# Side-chain requirements of a minibinder for a HigA2-like protein

A site built from helices and an exposed strand poses two chemical problems: nonpolar side chains must be covered without stranding nearby charges, and backbone groups need hydrogen-bond partners. The HigA2-like helix-turn-helix domain-containing protein from Cyanophyceae presented such a site to a 64-residue minibinder. All structures and binding effects described here were computed, and none was measured.

Target sequence: MIPVQDLQSLQGISELAIAEARSLQIRTDLMLGLQRYIQQQGWTPEQAAMRLKQPLPRIQNLMNGEISRFSVEQLIQLLASVGLHVHVSITDA

Starting binder: MSEAEYREMLRLRAALIFFEVDRRLREAGGAEREAVLKFRRRVTVLTRDAMAGREPYRIVLENN

Backbone model:
């Protein structure tokens, strides 16, 4: 007999997978936005590391699209450090 | 951002996401693999909706 708690855990896993899909999309959008900003500034990776106050390998991960290494919070903080403010609105598509 | 720039951003988004999903799938086994496949299907639907203009959110970056 499967305990009710185990059934709720399976439902919670499904909800987490849906939430993670949205989180991954949002993280990716933020990462691409920061990459584009860095490219628009004409910064080398070394210059970006100095401006963002991050180790060069971290910037290399950013520019290589290593999305699993970044959280939404971290990306918002990085964007804020160069003066970019993030607005998110929910639309009915 | 122009329509062309937006659609290129969506392509780059999909590329990064599916690279990560495919990596997870290669590392997954048993019940974890089932969860990753379900996740992949969900991301696929979300990507198709975005490419069709049915994006459920909007992110705007403002520079002061």
């Amino acid at each position: 007999m499967i305990p009710v708690q185990d059934l709720q855990s399976l439902q919670g896993i499904s909800e987490l997978a849906i939430a993670e899909a949205r989180s991954l999309q949002i993280r990716t959008d933020l990462m691409l936005g920061l990459q584009r900003y860095i490219q628009q500034q004409g910064w080398t990776p070394e210059q970006a590391a100095m401006r963002l106050k991050q180790p060069l390998p971290r910037i290399q991960n950013l520019m290589n699209g290593e999305i699993s290494r970044f959280s939404v919070e971290q990306l918002i903080q990085l964007l804020a450090s160069v003066g970019l403010h993030v607005h998110v609105s929910i639309t009915d598509a | 951002m122009s329509e062309a720039e937006y659609r290129e951003m969506l392509r780059l988004r999909a590329a990064l996401i599916f690279f990560e999903v495919d990596r997870r799938l290669r590392e997954a086994g048993g019940a974890e693999r089932e969860a990753v496949l379900k996740f992949r299907r969900r991301v696929t639907v979300l990507t198709r909706d975005a490419m069709a203009g049915r994006e459920p959110y909007r992110i705007v970056l403002e520079n002061n």

Each variant was made from, and compared with, the best design so far, called the parent. Edited residues always belong to the binder.

1. E55→S and Y57→A altered a loop glutamate with a backbone hydrogen bond to target T91, and a strand tyrosine that touched target I26 and hydrogen-bonded to D29. The predicted effect was strongly negative, and no reliable complex emerged. Lost cover over I26 may have contributed, although the edits were not separated.

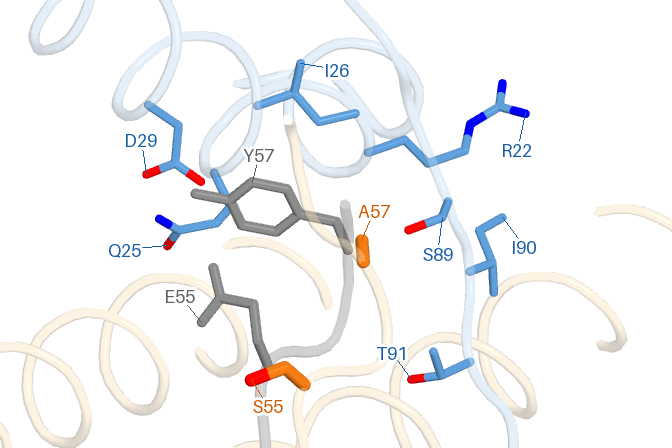
Y57→A and E55→S near target I26, D29 and T91, with old side chains gray, new ones orange and target residues blue. Here and below, any dashes link polar atoms that lie close in one sampled model; the text counts only contacts that most of the models share.

2. Y57→N changed the same tyrosine, while L61→F replaced a strand leucine lying against target G33, L79 and V86. By the model, this variant was far less likely to bind. Its placement was uncertain, but asparagine may have covered too little, or phenylalanine needed too much room.

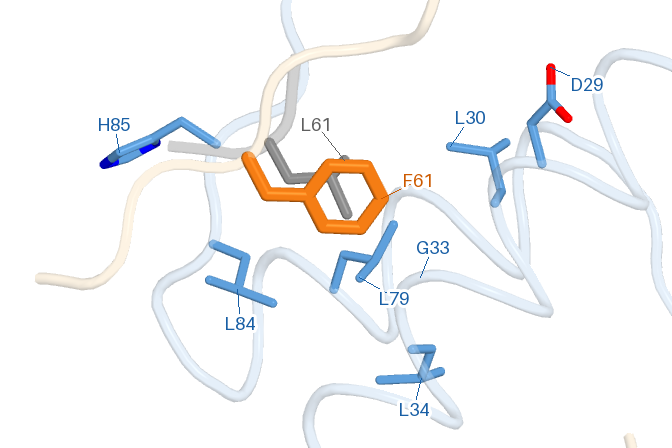
L61→F beside target G33, L79 and L84.

3. I17→V shortened a first-helix residue touching target L24, Q25 and T28, and N63→R lengthened a loop residue resting on target L84. The pair was expected to help and was carried forward. Valine kept the same partners, while arginine added packing and a hydrogen bond with target Y37. This comparison alone could not apportion the gain.

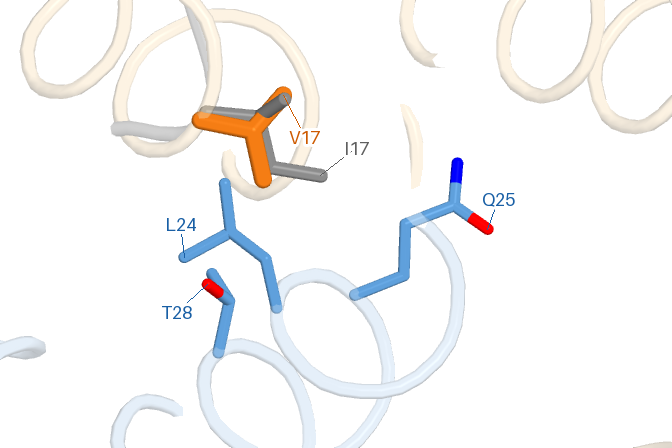
I17→V against target L24, Q25 and T28.

4. V60→T changed a strand residue paired through its backbone with target H87, and R63→N removed the arginine touching target Y37 and L84. Together they were predicted to be harmless, and the parent stayed. The Y37 contacts disappeared, but threonine preserved the pairing, presumably because that bond involves no side chain.

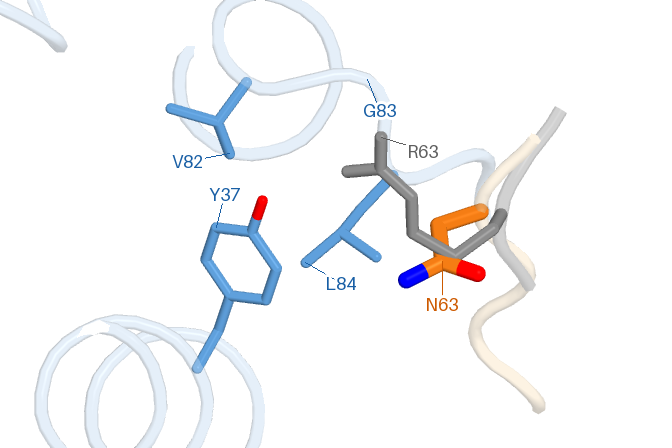
R63→N near target Y37 and L84.

5. R63→N was next made alone, again removing the partner of target Y37. Predicted binding hardly moved. Asparagine touched only target L84, so the Y37 bond appeared dispensable, pointing to I17→V as the likelier source of the earlier gain.

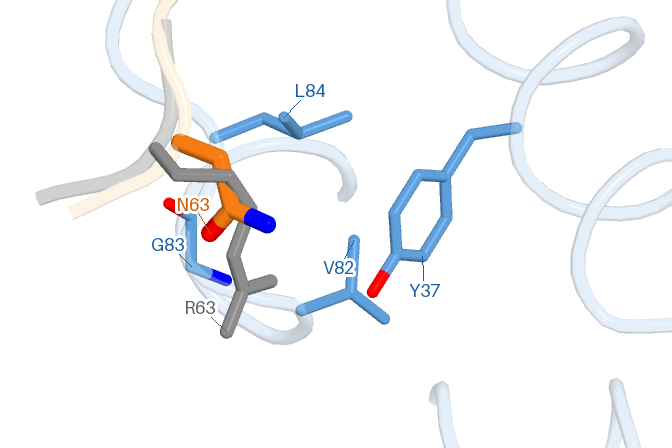
R63→N with target Y37, V82, G83 and L84.

6. L16→K, R23→H and F39→I spanned both helices. L16 had touched target T28 and L32, F39 had touched target E20, A21 and L24, and R23 had no stable partner. The result was a much poorer predicted binder that could not be placed reliably. Burying a lysine charge beside L32 was one plausible cause.

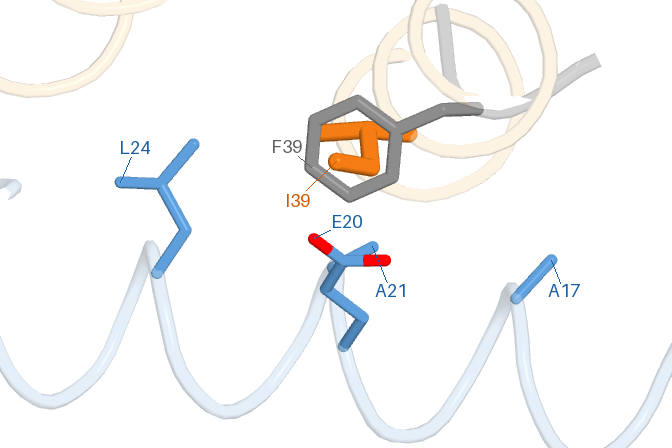
F39→I laid onto the parent's pose, near target E20, A21 and L24.

7. R13→I removed a first-helix arginine that lay along target Q25 and T28 and formed a salt bridge with D29, while I59→V trimmed a strand contact with target I26. These edits were expected to hurt badly. No dependable structure resulted, and the lost charge pair, reduced packing or both could have been responsible.

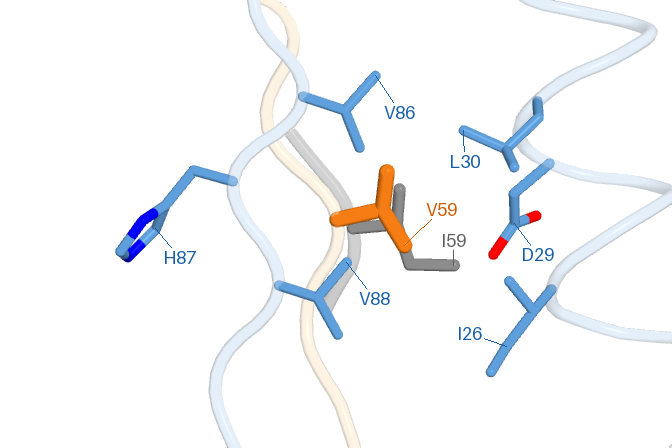
I59→V near target I26, L30 and V88.

8. E20→L replaced a first-helix glutamate touching target L24 and I67. This single edit was predicted to be very harmful, leaving the binding arrangement unresolved. The contacts did not explain this, since both neighbours were nonpolar and might have suited leucine.

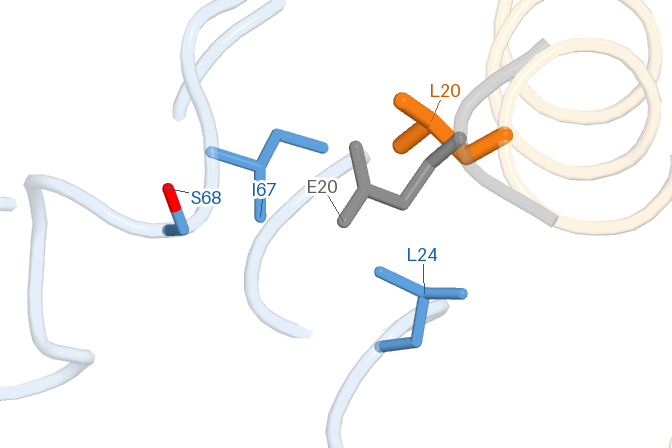
Binder E20→L beside target L24, I67 and S68.

9. R54→V, R58→W and R63→M replaced three arginines. The first, in a loop, had no lasting contact, the second paired its backbone with target S89, and the third touched target Y37 and L84. Binding became far less likely by the model, with no credible complex. The earlier tolerance of R63→N cast suspicion on the other two edits or the combined loss of charge.

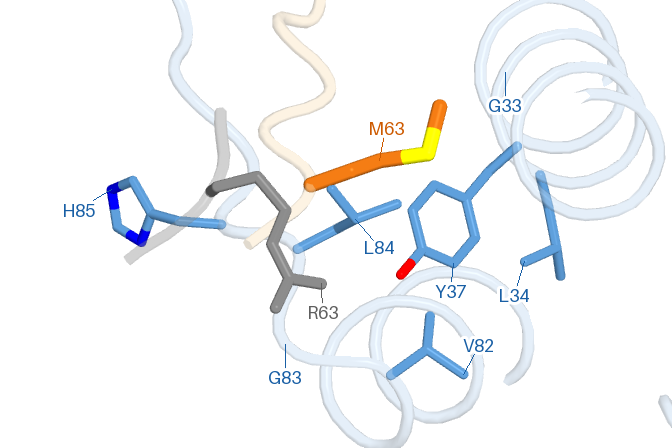
R63→M laid onto the parent's pose, near target Y37 and L84.

10. F19→R replaced a first-helix phenylalanine that had no consistent target contact. The predicted effect was positive, and this variant became the parent. Arginine hydrogen-bonded to the backbone of target N64 and G65, probably because its long side chain could bring donors to the loop's carbonyls. Elsewhere, binder E55 gained a salt bridge with target R22.

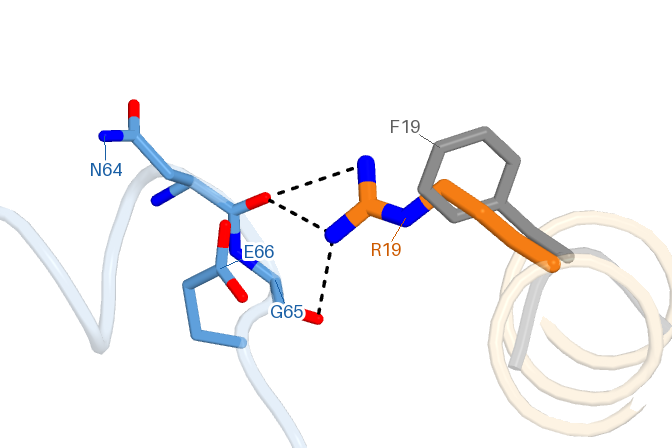
F19→R beside target N64, G65 and E66.

11. R63→N was applied to this parent, in which the arginine rested against target Y37. The predicted effect was neutral, and arginine was retained. Asparagine touched target L84 instead, apparently an even exchange.

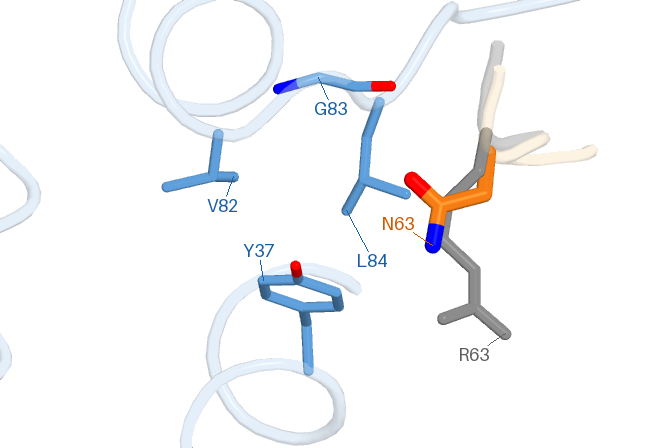
R63→N shown with target Y37 and L84.

12. K38→D changed a second-helix residue without a regular partner. It came with L61→V, at the contact with target G33, L79 and V86, and E62→S, where glutamate bonded to target H85 and H87. The combination was a better predicted binder and became the parent. Aspartate only grazed target A17, valine touched G33, L79 and L84, and serine kept both bonds. Smaller strand residues may have fitted more easily, but no edit was isolated.

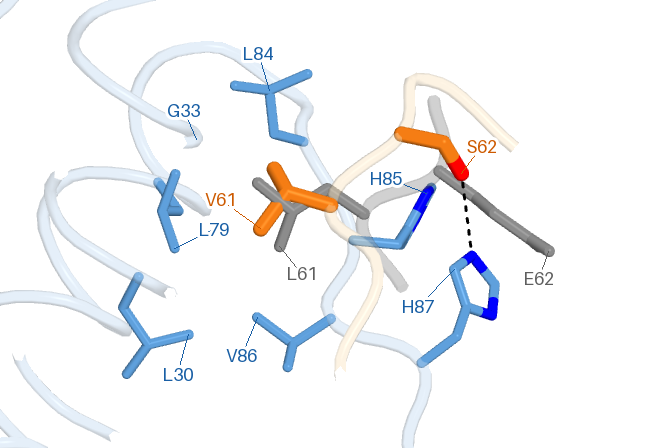
L61→V and E62→S among target G33, L79, L84, H85 and H87.

13. In the second helix, F39→L changed the residue against target E20, A21 and L24, while R42→A removed an arginine that hydrogen-bonded to target S14 and touched A17 and I18. The pair was predicted to be helpful and was kept. Leucine retained the same partners and alanine touched I18, while binder D38 and R41 now reached target I13, and binder V45 reached target L10. Reduced bulk may have let that target loop settle against the helix.

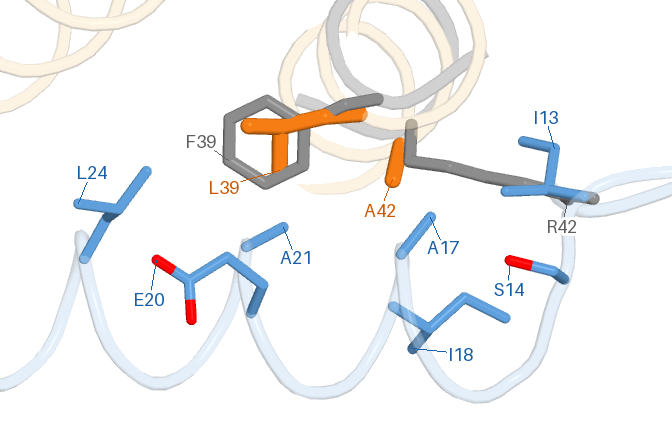
F39→L and R42→A near target I13, S14, I18, A21 and L24.

14. R41→N altered the second-helix contact with target I13, and Y57→M the strand contact with target R22 and I26. The variant was about as likely to bind, by the model, and was not adopted. Asparagine touched target L7 and I13, and methionine touched I26 and V88, suggesting that a sizeable nonpolar chain could replace the ring.

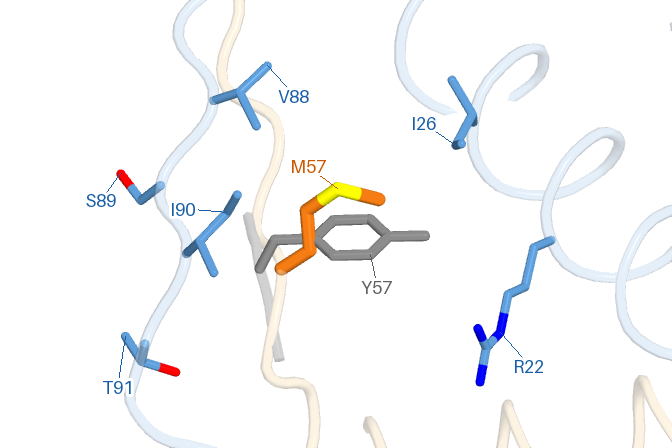
Y57→M beside target R22, I26 and V88.

15. R23→Y replaced a first-helix residue that only brushed target S68, and Y57→W enlarged the ring against target R22 and I26. These edits were expected neither to help nor to hurt. The new tyrosine found no stable partner, while tryptophan still covered I26, which may have sufficed.

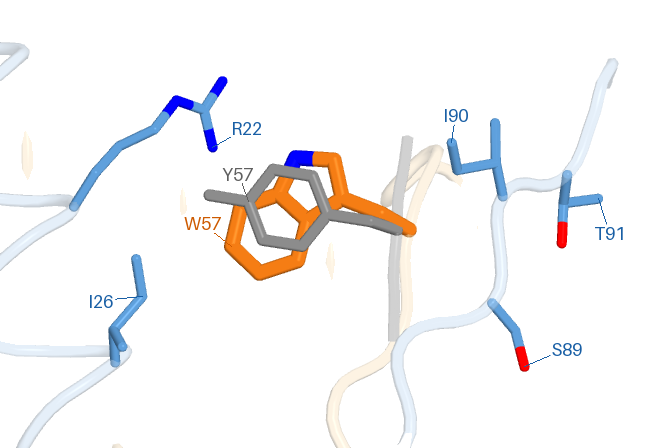
Y57→W near target R22 and I26.

16. R23→N changed the same marginal contact with target S68, and V43→M extended a second-helix residue touching target A21. Predicted binding stayed level with the parent's. Asparagine made no lasting contact, whereas methionine also reached target L24 and Q25, perhaps adding little on a surface already partly covered.

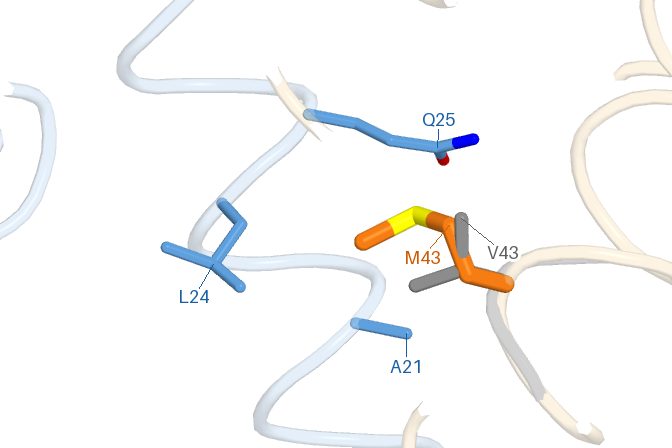
V43→M against target A21, L24 and Q25.

17. D38→H replaced an aspartate that touched target I13 and A17 and hydrogen-bonded to the backbone and side chain of S14, while D49→N changed an unengaged second-helix residue. The pair was predicted to be harmless, without benefit. Histidine kept the bond to the S14 backbone, possibly enough here, and asparagine just reached target Q8.

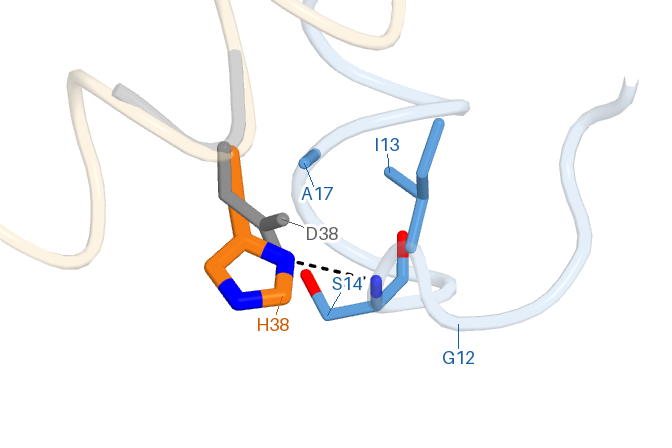
D38→H beside target I13, S14 and A17.

18. V43→A shortened the residue against target A21, and R63→N removed an arginine bonded to target Y37 and the backbone of V82. The prediction was essentially unchanged. Both replacements made only glancing contacts, suggesting that neither position was critical, although a new bond from binder R48 to the backbone of target Q8 may have compensated.

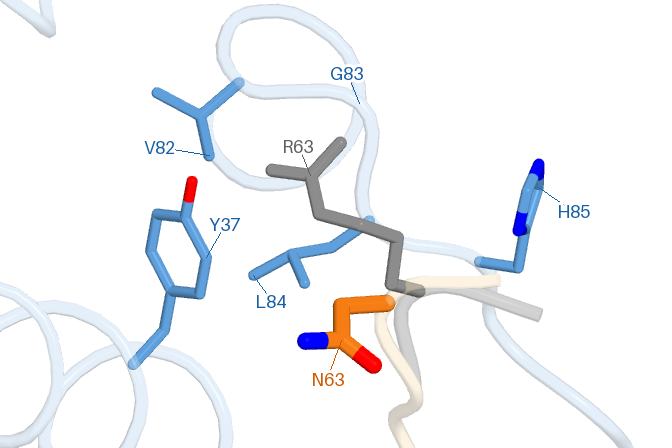
R63→N near target Y37, V82, L84 and H85.

The best design overall was variant 13, a far better predicted binder than the start, with a confidently modelled interface. It carried I17→V, F19→R, K38→D, F39→L, R42→A, L61→V, E62→S and N63→R.

Final binder: MSEAEYREMLRLRAALVFREVDRRLREAGGAEREAVLDLRRAVTVLTRDAMAGREPYRIVVSRN

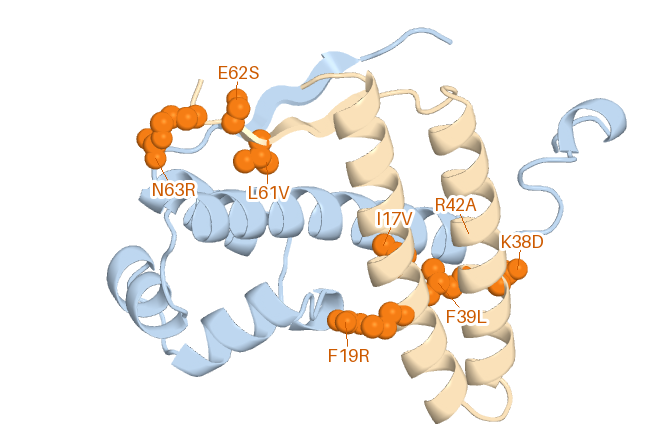
The final complex, with the target pale blue, the binder pale orange and side chains that differ from the start as orange spheres.

The predictions favored a binder that paired its backbone with target H85, H87, S89 and T91 and laid two helices against the helical surface. Along the binder strand, they favored a large side chain at 57 (tyrosine, methionine or tryptophan) beside I59 over target I26, with compact V61 and S62. In the first helix, the preferred design covered target L24, T28 and L32 with nonpolar L16 and V17, paired R13 with target D29, and extended R19 to the backbone of target N64 and G65. In the second, L39 and A42 were favored together. Binder positions 23, 41, 43 and 63 tolerated substitution, and extra contacts alone did not ensure a predicted gain.

The clearest edit to avoid was binder E20→L. The predictions also argued against small residues at 57, phenylalanine at 61, lysine at 16, loss of R13 and removal of the arginines at 54, 58 and 63 together, though each of these warnings rested on combined edits.